Interviewer: What is the target, and where does the binder sit?

Designer: It's a phage protein. The site is a mostly helical surface with hydrophobic side chains bordered by charged ones, and the binder is a 75-residue helical minibinder. All structures and binding effects here are computed predictions, not experimental measurements.

Interviewer: The target sequence is: MNIMQFKSLLKSMYEETKQNDPIVANVYIEIGWAVNRLLDNNELSPFDDYDRVEEKIMNEINWKKTHIKEC

The starting binder, our first reference, is: SSEALARLRRAISRAAVGLIIMRYAGDEEAMRIIREAIREVREELEAEGLEEEEAEEEFYERLLERIVRGLRRRR

Computed backbone of the complex, before any changes:
């Protein structure tokens, strides 16, 4: 499955949780921000296979937390 | 396919658990809640008699729900 499908599922999971589980919903938003940042920087393509880029996405999630801390 | 969808759902749940653990890593009470949730979900899956592969598919989704419920109760 590709990154476009990953984002679609992530949005669906966010919509299921946004009213009842704000902690989970906020975490889904953070994952979405990480993916969008990589897409905006051309480090991902919507057509990339998720399994090939999973590590890159996980590293970007950690970078977001580290970057905020440095500021 | 439904198998590919399940793998993605598991990956999202696993990422969410990881972010929560990182967010609360310095909070001893939160980490106790997280460790207890891990134990409880494992016990639930074992009690249901799921094969190891099936248990891995459901583990992170159940764990995420249990952790969030535990953290909400602190409020």
């Amino acid at each position: 499955m590709n990154i476009m499908q990953f984002k679609s599922l992530l949005k669906s999971m966010y919509e299921e949780t946004k009213q009842n589980d704000p902690i989970v919903a906020n975490v889904y938003i953070e994952i979405g921000w990480a993916v969008n940042r990589l897409l905006d920087n051309n480090e991902l393509s919507p057509f990339d296979d998720y399994d090939r880029v999973e590590e890159k996405i996980m590293n970007e999630i950690n970078w977001k937390k580290t970057h905020i801390k440095e500021c | 396919s439904s198998e590919a969808l399940a793998r993605l759902r598991r990956a999202i749940s696993r990422a969410a658990v990881g972010l929560i653990i990182m967010r609360y890593a310095g909070d001893e009470e939160a980490m106790r809640i997280i460790r207890e949730a891990i134990r409880e979900v494992r016990e639930e899956l074992e009690a249901e008699g799921l094969e190891e592969e099936e248990a891995e598919e459901e583990f992170y989704e159940r764990l995420l729900e249990r952790i969030v419920r535990g953290l909400r109760r602190r409020r």

Would M22K hurt how this binder sticks to the target?

Designer: No, it's predicted to help greatly. In the binder's first helix, M22 rests against target N62, whereas lysine only grazes it. Lysine may suit this polar edge better, though the contacts don't explain so large a gain. This mutant becomes the reference.

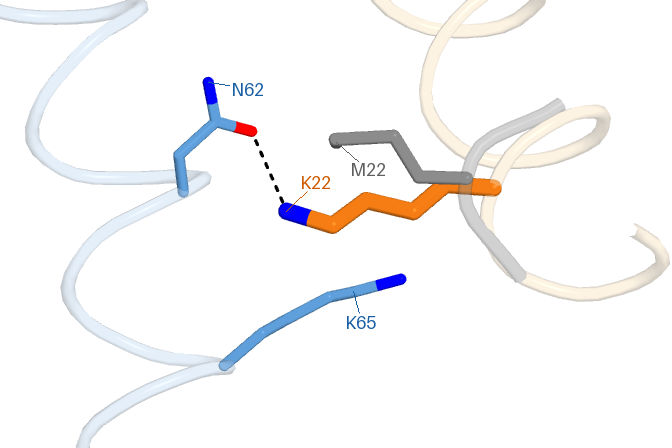
Binder edit M22K beside target N62 and K65, with the old side chain gray, the new one orange and target residues blue. Throughout, dashed lines are the polar contacts of just the one model drawn; the text counts only contacts that most of the models share.

Interviewer: Any binding penalty from R14H+K22Y?

Designer: Yes, a large predicted penalty. In the reference, binder R14 forms a salt bridge with target E54, and K22 brushes target N62. The mutant can't be placed reliably, so its contacts are unknown. Losing both positive charges may matter, but neither edit is isolated.

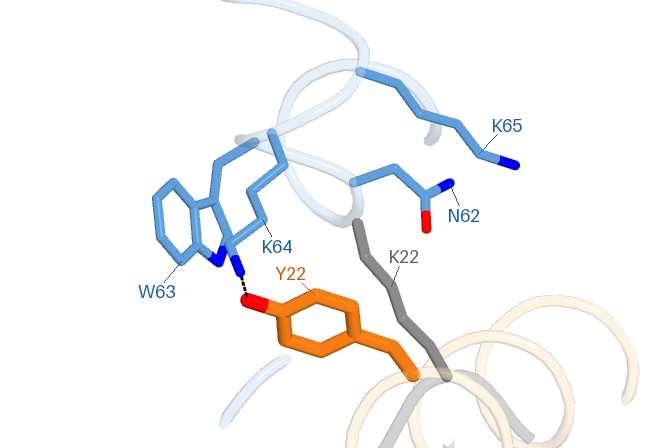
Binder edit K22Y with target N62, W63, K64 and K65.

Interviewer: How would binding shift if the binder took on L8M+R14K?

Designer: It's predicted to strengthen. Binder M8 keeps leucine's contacts with target M1, F6 and Y50 and adds L9, perhaps through its flexibility. Binder K14 trades the salt bridge for contact with target M58 and W63, including a backbone hydrogen bond to W63. Binder K22 also gains a hydrogen bond to the backbone of target I61. Either edit could be responsible, and both enter the reference.

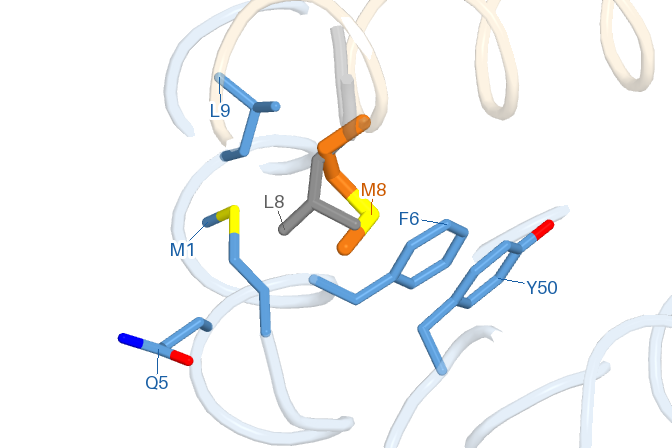
Binder edit L8M with target M1, Q5, F6, L9 and Y50.

Interviewer: Would A11L+E65F hurt binding?

Designer: No, the prediction is that it helps. Binder A11 touches target Y50, while the longer leucine reaches target F6, E54 and I57. Binder position 65, in the third helix, has no lasting target contact before or after. Better filling at 11 is a plausible but unproven cause. Both edits join the reference.

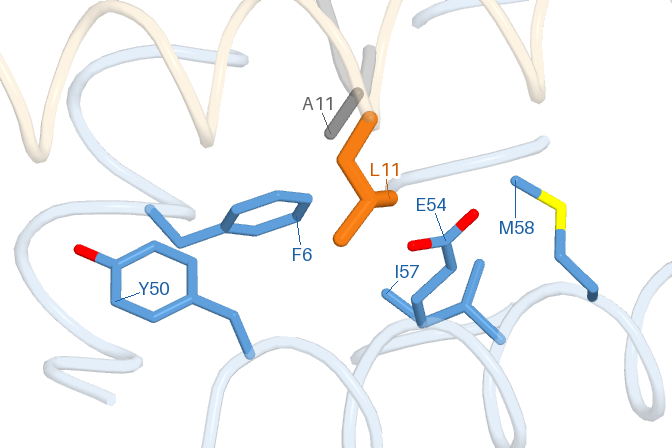
Binder edit A11L with target F6, Y50, E54, I57 and M58.

Interviewer: Any penalty from M8I+L19K?

Designer: Yes, a severe one is predicted. Binder M8 lies against target M1, Q5, F6 and Y50, and binder L19 against target V27, I31 and I61. No dependable arrangement emerges for the mutant. Burying lysine's charge in that hydrophobic patch is probably costly, though branching at 8 could contribute.

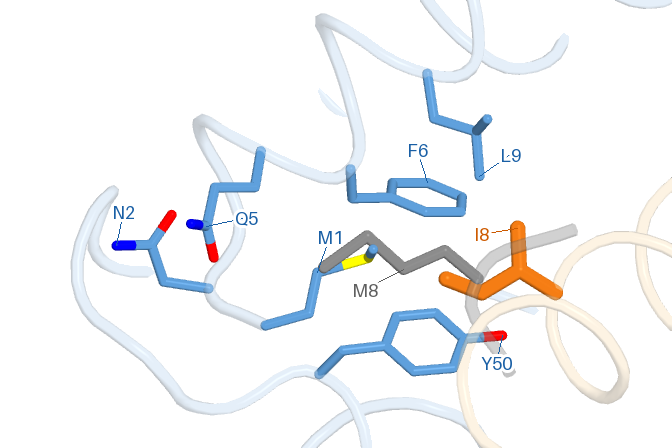
Binder edit M8I with target M1, Q5, F6 and Y50.

Interviewer: How would binding shift with I38V?

Designer: It isn't expected to shift. In the binder's second helix, either side chain meets target C71, so the extra carbon seems dispensable. The reference keeps isoleucine.

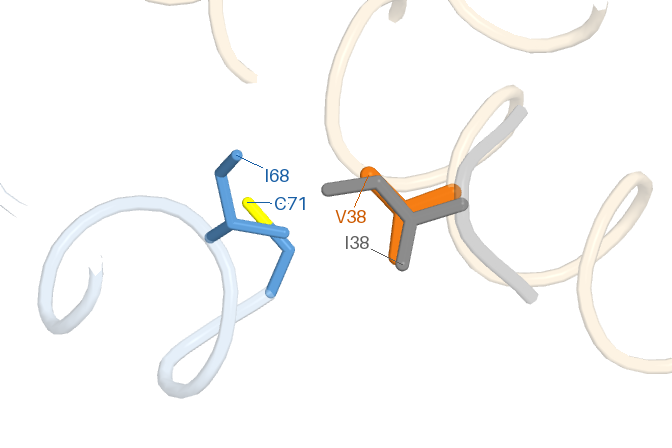
Binder edit I38V with target I68 and C71.

Interviewer: Would A4G+K14W hurt the binder's hold?

Designer: Yes, it's predicted to hurt. Glycine gives up a faint contact with target Y50. In the current reference, binder K14 has both a salt bridge to target E54 and the backbone hydrogen bond to target W63. Tryptophan spreads onto target K64 and K65 but makes neither bond. That loss may matter, or glycine may loosen the helix.

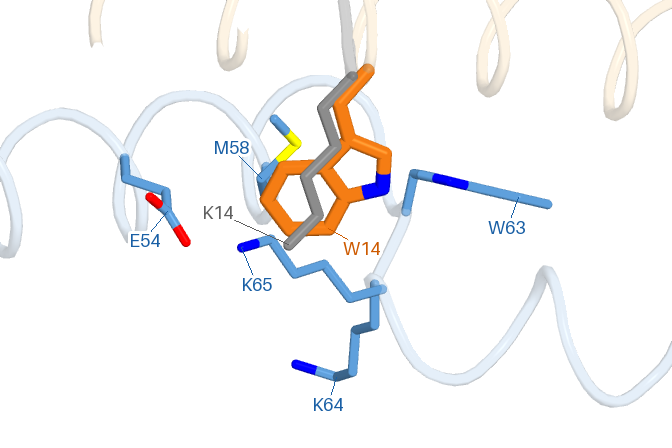
Binder edit K14W with target E54, M58, W63, K64 and K65.

Interviewer: Any binding penalty from R9A?

Designer: None predicted, and no bonus either. Binder R9 leans on target L9, which alanine hardly reaches, so that contact appears to contribute little.

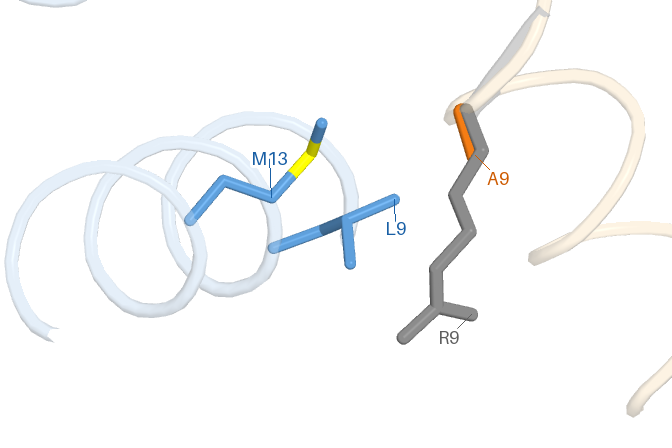
Binder edit R9A with target L9 and M13.

Interviewer: How would binding respond to E56D?

Designer: It's computed to stay about level. Binder E56, in the third helix, only skims target K65, and the shorter aspartate has no persistent contact. There seems little to lose.

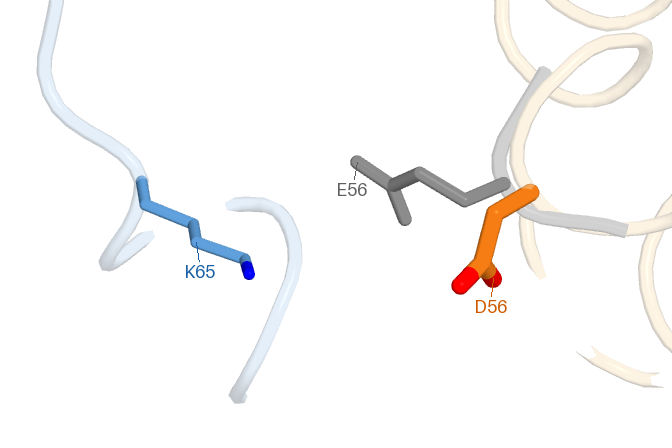
Binder edit E56D with target K65.

Interviewer: Would A4E hurt?

Designer: No, no real effect is expected. A glancing contact with target Y50 gives way to one with target Q5, suggesting that binder position 4 is peripheral enough to accept a charge.

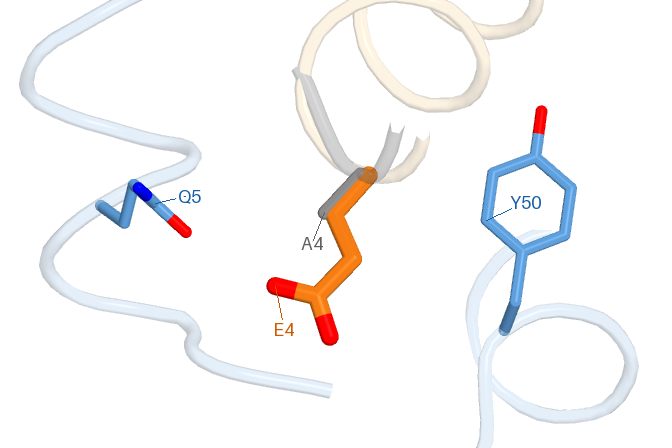
Binder edit A4E with target Q5 and Y50.

Interviewer: Any penalty from L19I+Y60W?

Designer: Neither a penalty nor a bonus is predicted. Binder I19 retains leucine's contacts with target V27, I31 and I61 and adds E30. In the binder's third helix, W60 meets target W63 and I68, as tyrosine does. Similar chemistry probably explains the tie, and the reference stands.

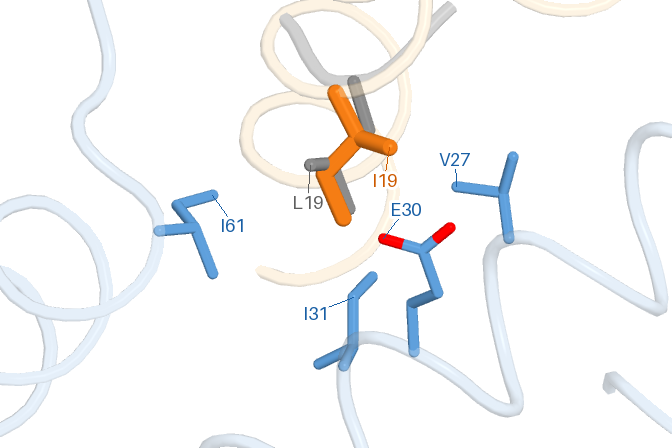
Binder edit L19I with target V27, E30, I31 and I61.

Interviewer: How would binding shift with K14R+G18D?

Designer: It's predicted to weaken sharply. The binder moves on the target, and its residue 14 loses hold of target E54, M58 and W63. Binder G18 lightly touches target W63, whereas aspartate grazes target M58 and N62. Since earlier references accommodate R14, I suspect the added bulk and charge at 18, though the pair leaves that open.

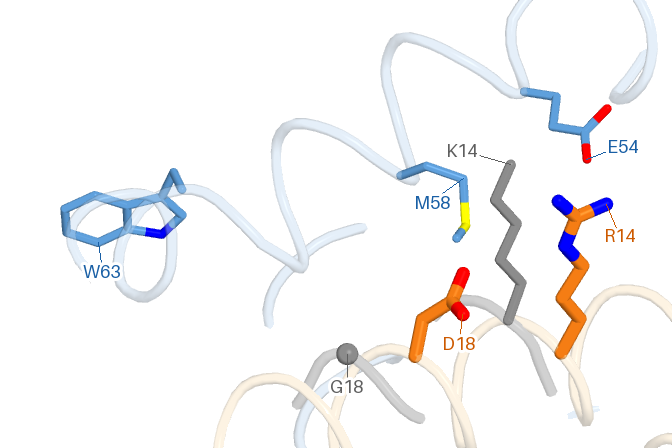
Binder edits K14R+G18D with target E54, M58 and W63.

Interviewer: Would L11R+L64W hurt how it sticks?

Designer: Yes, it's predicted to hurt badly. Binder R11 abandons leucine's contacts with target F6 and I57, touching target Y50 and forming salt bridges with D51 and E54. Binder L64 sits against target V24 and Y28; tryptophan keeps V24, adds V27 and hydrogen-bonds to Y28. The new polar bonds apparently can't offset lost hydrophobic packing at 11, crowding at 64, or both.

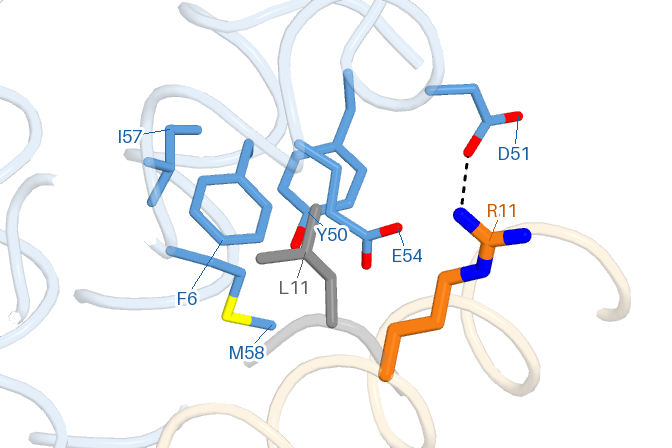
Binder edit L11R with target F6, Y50, D51, E54 and I57.

Interviewer: Any binding penalty from K14N?

Designer: None expected, and no gain. Asparagine loses the salt bridge to target E54 but still touches target M58 and hydrogen-bonds to W63. Positive charge therefore seems optional here. The reference keeps lysine.

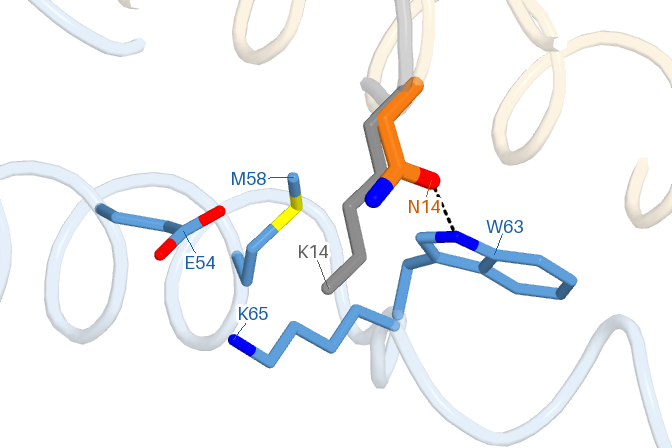
Binder edit K14N with target E54, M58, W63 and K65.

Interviewer: How would binding change with I12M+Y60W?

Designer: It's modelled as weaker. Like isoleucine, binder M12 contacts target F6, L9, L10, M13 and Y28, and binder W60 retains target W63 and I68, so those contacts don't explain the drop. Y60W also appears in a neutral mutant, which hints that this pocket prefers isoleucine's branched shape.

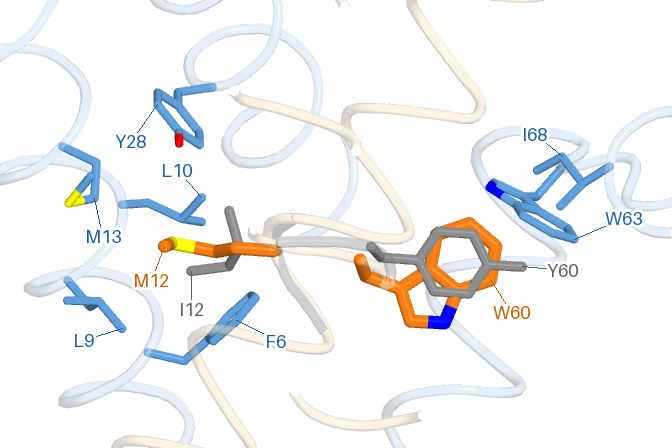
Binder edits I12M+Y60W with target F6, L9, L10, M13, Y28, W63 and I68.

Interviewer: Would R35E hurt binding?

Designer: No, little effect is predicted. Binder R35, in the second helix, touches target C71, and glutamate lets go. Salt bridges appear elsewhere, including binder R10 to target E54, so the loss may be minor or compensated.

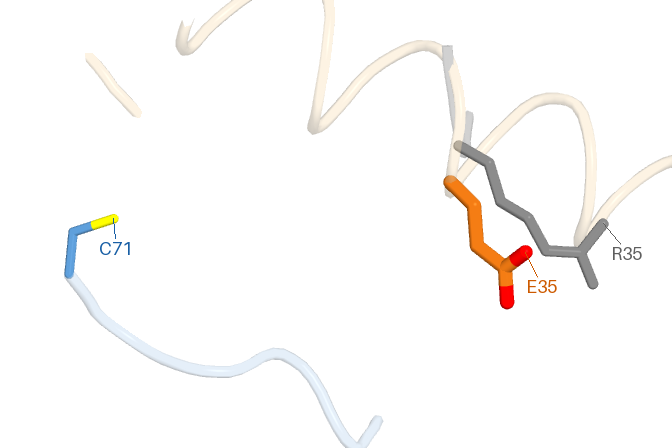
Binder edit R35E with target C71.

Interviewer: Which design comes out best?

Designer: The one carrying L8M+A11L+R14K+M22K+E65F, predicted to bind far better than the start, with a confidently modelled interface. Its sequence is: SSEALARMRRLISKAAVGLIIKRYAGDEEAMRIIREAIREVREELEAEGLEEEEAEEEFYERLLFRIVRGLRRRR

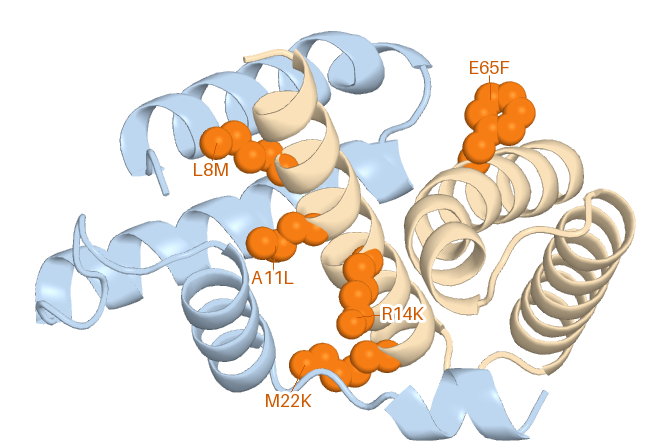
The whole final complex, with the target pale blue, the binder pale orange and side chains that differ from the start as orange spheres.

Interviewer: So what does this target want from a binder?

Designer: The predictions favor a hydrophobic face on the first helix: flexible M8, aliphatic L11 and branched I12 around target F6, then leucine or isoleucine at 19 against target V27, I31 and I61. Alongside it, they favor lysine at binder position 22, and lysine or asparagine at 14, hydrogen-bonding to target W63. The third helix adds an aromatic at 60 against target W63 and I68, and leucine at 64 against target V24 and Y28.

Binder positions 4, 9, 35, 38 and 56 tolerate the single edits made there. The predictions disfavor mutants with charge at 11, 18 or 19, aromatics at 14, 22 or 64, or methionine at 12, although each of those warnings rests on paired edits.